Engineer: The starting design is an antibody Fv against large ribosomal subunit protein uL14 from Saccharolobus solfataricus.

Target: MSEKIQVLGSRKGLTPALQHYSVVNVADNSGGKEAMIIGVYGYRGVLRRVPFANIADMVMVSIKKGTPEVRKQKFRAVIVRQRMPYRRPDGTWISFEDNAVVIINPDGTPKGTEVRGPIAREAAERWPKIASLATLVV

Starting design: VH: QVQLVQSGAEVKKPGASVKVSCKASGYNFDYNYMHWVRQAPGQGLEWMGRILQALGVTKYAPRLQDRVTMTRDTSTSTVYMELSSLRSEDTAVYYCARLNPESPDAYWGQGTTVTVSS VL: DVVMTQSPLSLPVTLGQPASISCKSSQSLELDDGTSSLHWFQQRPGQSPRRLIYKASERDSGVPDRFSGSGSGTDFTLKISRVEAEDVGVYYCMQQYSIRPTFGQGTRLEIK

How does it sit?

Analyst: The structures and all effects on binding are a model's predictions, plausible but unmeasured. HC and LC mark the binder's heavy and light chains, each numbered sequentially; residues without a chain label are the target's.

HC Tyr31 lies against Arg121, Glu125 and Val137, while HC Tyr33 and HC Arg50 hydrogen-bond to the target backbone between Ala131 and Ala134. The third HC loop covers Leu136, and the third LC loop meets Glu114, Arg116 and Leu133.

Engineer: What does HC valine 57 to phenylalanine do?

Analyst: The valine, in the second HC loop, grazes Pro128 and Ala131. This design ranks far lower. No reliable pose emerges, so I can only infer that the ring is too bulky here.

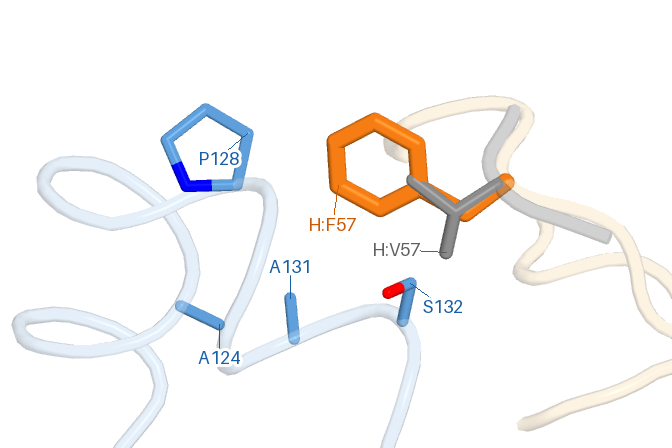
HC valine 57 to phenylalanine near Pro128 and Ala131, with the old side chain gray, the new one orange and target residues blue. The close-ups each come from a single predicted structure, whose polar contacts are dashed; the description keeps to bonds found in a majority of the models.

Engineer: And LC isoleucine 99 to lysine?

Analyst: The isoleucine rests against Glu114 and Leu133. The modelled interface improves, making this the parent sequence. Lysine keeps Leu133, forms a salt bridge with Glu114 and hydrogen-bonds to the Thr113 backbone, while its own backbone bonds to Glu114. Some of this polar pairing probably explains the gain.

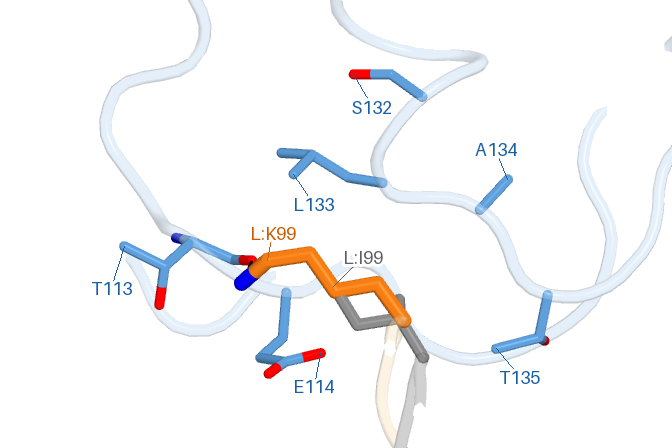
LC isoleucine 99 to lysine, beside Thr113, Glu114 and Leu133.

Engineer: What about HC arginine 50 to leucine with LC lysine 99 to leucine?

Analyst: The arginine bonds to the backbone of Ser132 and Ala134, and the lysine holds Thr113 and Glu114. The pair is computed to be strongly unfavorable, with no dependable pose. Leucine side chains cannot hydrogen-bond, a plausible cause, though neither edit can be blamed alone.

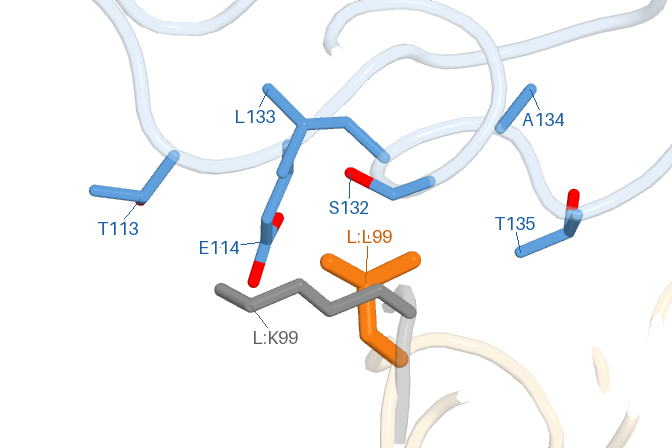
LC lysine 99 to leucine, with Thr113, Glu114 and Leu133.

Engineer: LC tyrosine 97 to valine?

Analyst: This third-loop tyrosine leans on Arg116. The ranking is about level, so the parent sequence stays. Valine also reaches Arg116, suggesting that the contact needs no ring.

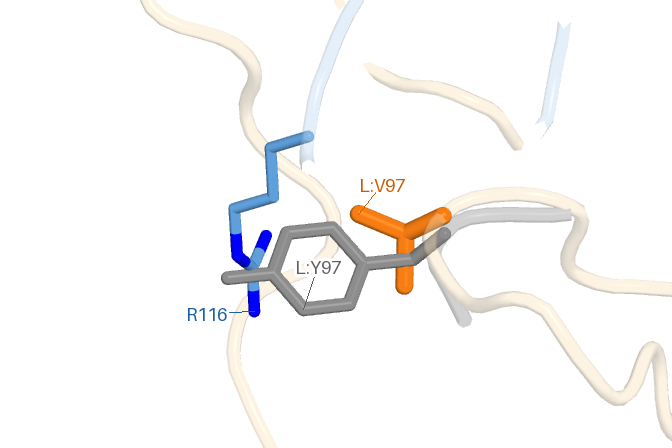
LC tyrosine 97 to valine, next to Arg116.

Engineer: How about HC tyrosine 31 to tryptophan with LC aspartate 33 to asparagine?

Analyst: Both sit in first loops. The tyrosine touches Arg121 and Val137 and hydrogen-bonds to Glu125; the aspartate has no steady partner. The design outperforms the parent sequence in silico, and both edits carry forward. Tryptophan covers the same residues without the hydrogen bond, asparagine brushes Glu97, and LC Ser98 gains a bond to Glu114. A broader ring or less negative charge near Glu97 could each help.

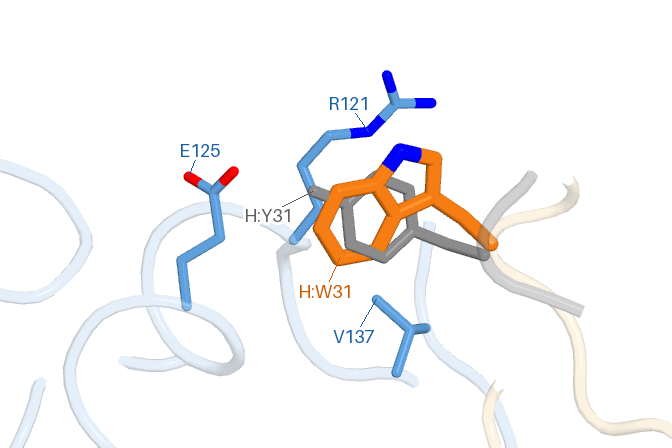
HC tyrosine 31 to tryptophan, against Arg121, Glu125 and Val137.

Engineer: HC tryptophan 31 to glutamine, together with HC valine 57 to threonine?

Analyst: The tryptophan spans Arg121, Glu125 and Val137, and the valine now touches Ser132. The modelled interface deteriorates sharply. Glutamine only skims Arg121 and Val137, and threonine only skims Pro128 and Ala131. Lost packing seems responsible, at either or both positions.

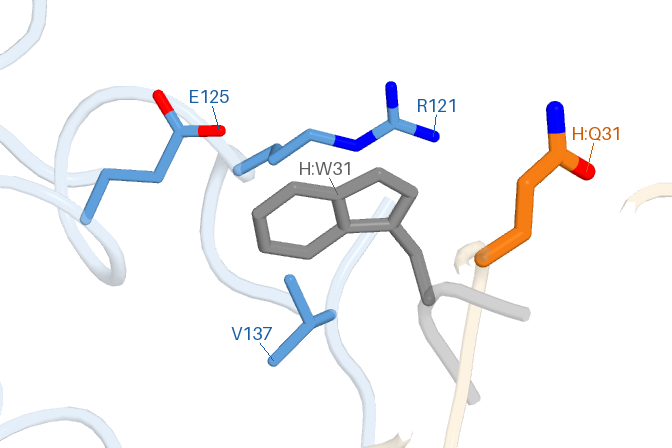
HC tryptophan 31 to glutamine, with Arg121, Glu125 and Val137.

Engineer: What happens with LC lysine 99 to valine?

Analyst: The lysine engages Thr113, Glu114 and Leu133. The edit is computed to be roughly neutral, and lysine stays. Valine loses the salt bridge but nestles against Glu114 and Leu133, keeping its backbone bond to Glu114. That bond, which isoleucine lacks, may matter more than charge.

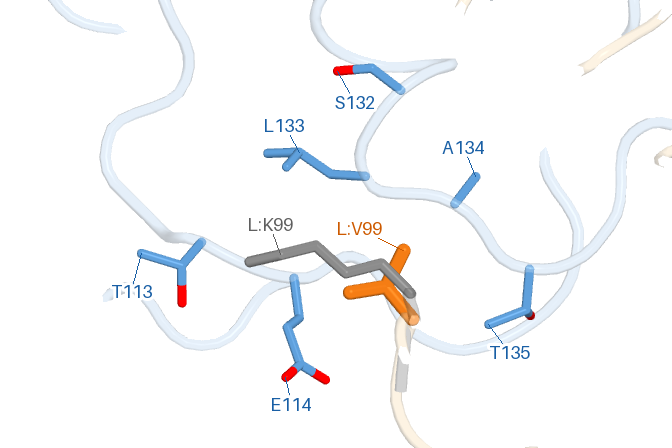
LC lysine 99 to valine, near Glu114 and Leu133.

Engineer: And HC tyrosine 33 to phenylalanine?

Analyst: This first-loop tyrosine bonds to the backbone of Ala131 and Ala134 and lies along Ala134 through Val137. The design ranks slightly higher and becomes the parent sequence. Phenylalanine keeps the packing without the bonds, so the hydroxyl perhaps fails to repay the cost of leaving water.

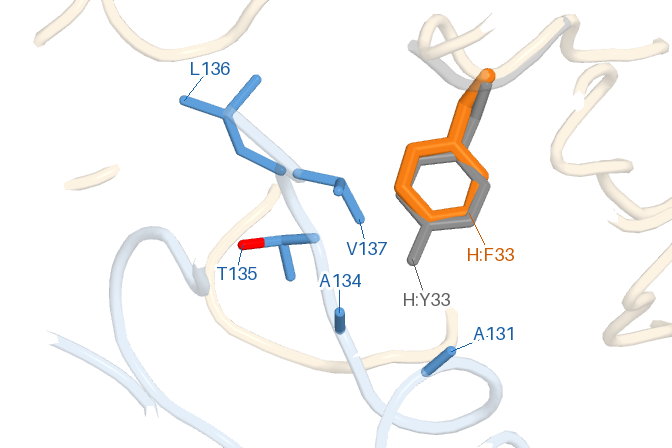
HC tyrosine 33 to phenylalanine, alongside Ala131 and Ala134 through Val137.

Engineer: HC tryptophan 31 to glutamate, plus HC valine 57 to glutamate?

Analyst: The tryptophan still covers Arg121, Glu125 and Val137, and the valine meets Ser132. This design underperforms badly in silico. HC Glu57 keeps Ser132, but HC Glu31 hardly reaches Arg121, and Glu114 loses its bond to LC Ser98 and its salt bridge. Removing the ring and adding acid near Glu125 may both hurt, though the edits are not separated.

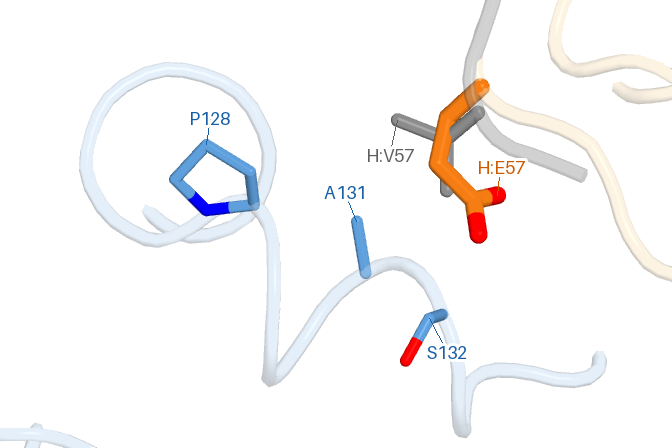
HC valine 57 to glutamate, near Pro128, Ala131 and Ser132.

Engineer: What about LC tyrosine 97 to glutamine?

Analyst: The tyrosine's partner is Arg116. The ranking hardly moves, and tyrosine remains. Glutamine makes only glancing contact with Val115, Arg116 and Thr135, so close packing here appears dispensable.

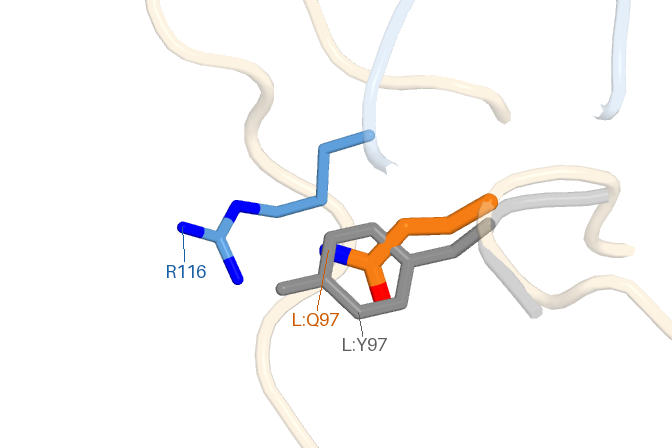
LC tyrosine 97 to glutamine, beside Arg116.

Engineer: LC lysine 99 to tyrosine?

Analyst: The lysine bonds to Thr113 and Glu114 and touches Leu133. The edit is computed to be unfavorable. Tyrosine merely rests on Glu114, without the backbone bond, and LC Ser98 loses its Glu114 bond too. The large ring may push the loop out of position.

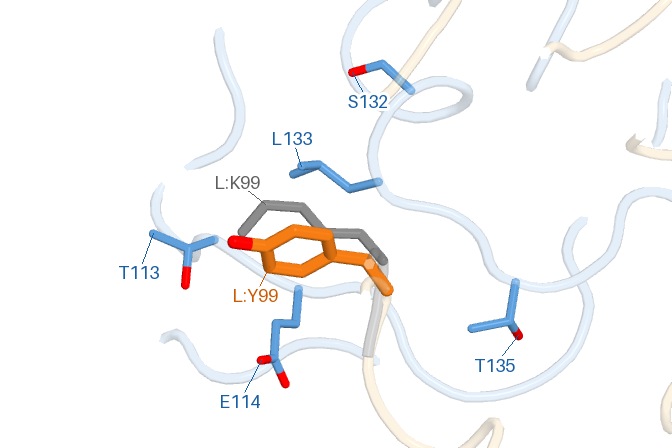
LC lysine 99 to tyrosine, with Thr113, Glu114 and Leu133.

Engineer: How do HC alanine 54 to lysine and LC aspartate 32 to arginine fare together?

Analyst: The second-loop alanine has no lasting contact, and the first-loop aspartate sits near Asp98. The modelled interface improves slightly, and both edits join the parent sequence. LC Arg32 touches and hydrogen-bonds to Asn25, HC Lys54 finds no steady partner, and LC Lys99 trades its salt bridge for packing on Glu114. Relieving repulsion from Asp98 is a reasonable explanation, but neither edit is isolated.

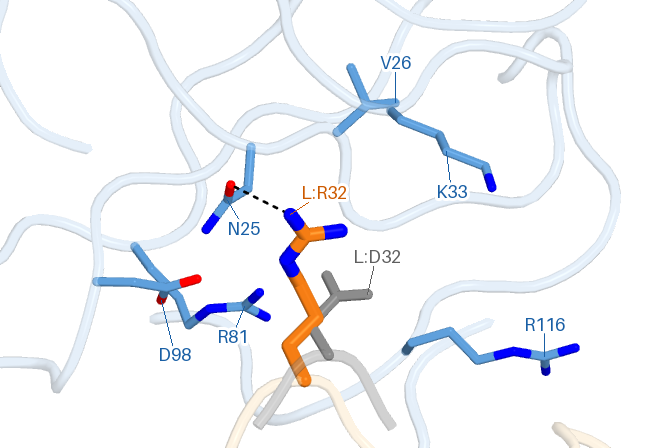
LC aspartate 32 to arginine, among Asn25, Val26, Arg81 and Asp98.

Engineer: LC arginine 32 to isoleucine with LC lysine 99 to histidine?

Analyst: The arginine holds Asn25; the lysine contacts Thr113, Glu114 and Leu133. The design roughly ties with the parent sequence, which stays. Isoleucine still touches Asn25, while histidine keeps Leu133 and bonds to Glu114 through backbone and side chain. Each seems to preserve enough of the old contact.

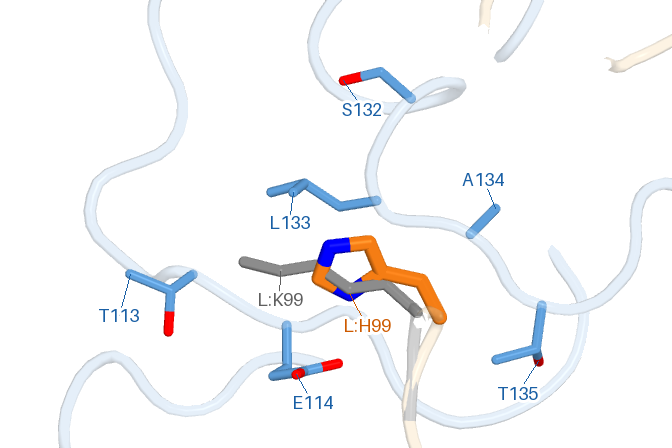
LC lysine 99 to histidine, near Thr113, Glu114 and Leu133.

Engineer: And LC lysine 99 to valine on the current parent sequence?

Analyst: The lysine has those same partners. Again the ranking is essentially unchanged, and lysine is kept. Valine retains the packing and the backbone bond to Glu114, supporting the idea that charge is optional here.

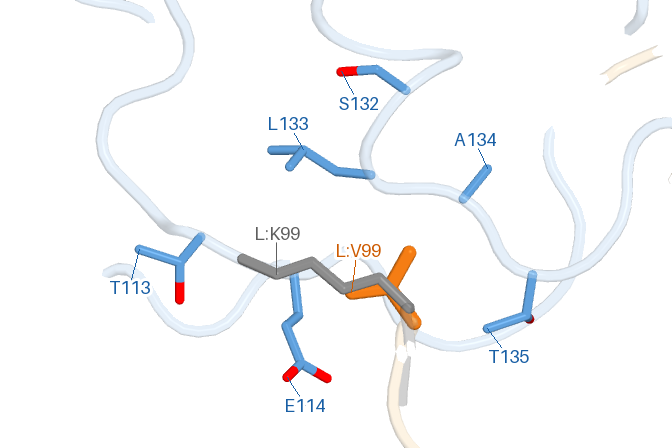
LC lysine 99 to valine, beside Glu114 and Leu133.

Engineer: LC tyrosine 97 to phenylalanine?

Analyst: The tyrosine now hydrogen-bonds to Arg116 as well as leaning on it. The modelled interface holds about steady, and the edit is not adopted. Phenylalanine keeps only the packing, so those bonds probably add little.

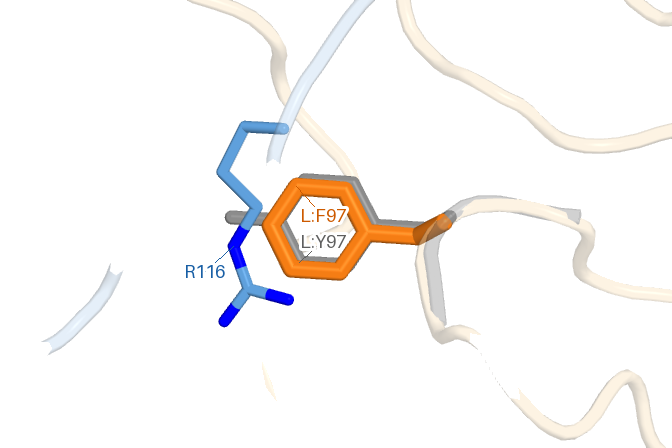
LC tyrosine 97 to phenylalanine, against Arg116.

Engineer: Which design ranks highest overall?

Analyst: The one carrying HC Trp31, HC Phe33, HC Lys54, LC Arg32, LC Asn33 and LC Lys99. It ranks far above the start, with a confidently predicted interface.

Its sequence: VH: QVQLVQSGAEVKKPGASVKVSCKASGYNFDWNFMHWVRQAPGQGLEWMGRILQKLGVTKYAPRLQDRVTMTRDTSTSTVYMELSSLRSEDTAVYYCARLNPESPDAYWGQGTTVTVSS VL: DVVMTQSPLSLPVTLGQPASISCKSSQSLELRNGTSSLHWFQQRPGQSPRRLIYKASERDSGVPDRFSGSGSGTDFTLKISRVEAEDVGVYYCMQQYSKRPTFGQGTRLEIK

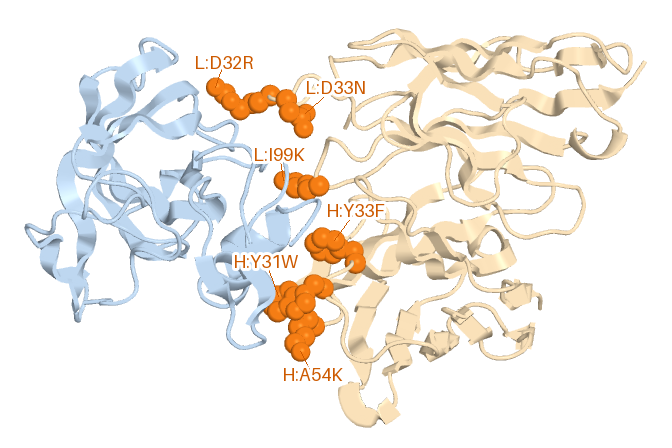
The whole final complex, with the target pale blue, the binder pale orange and side chains that differ from the start as orange spheres.

Engineer: What does this target want from a binder?

Analyst: The predictions favor aromatic packing around the target's C-terminal end: a broad ring at HC 31 over Arg121, Glu125 and Val137, and phenylalanine at HC 33 along Ala134 through Val137. They support keeping HC Arg50 against the target backbone, although it, like HC 31, is never edited alone.

At LC 99 they favor residues that preserve the backbone bond to Glu114 and the Leu133 contact, such as lysine, valine or histidine. LC 97 is tolerant, and non-acidic residues appear preferable at LC 32 and LC 33, near Asp98 and Glu97. They disfavor phenylalanine at HC 57, tyrosine at LC 99, and replacing HC Trp31 and HC Val57 together with polar or acidic side chains.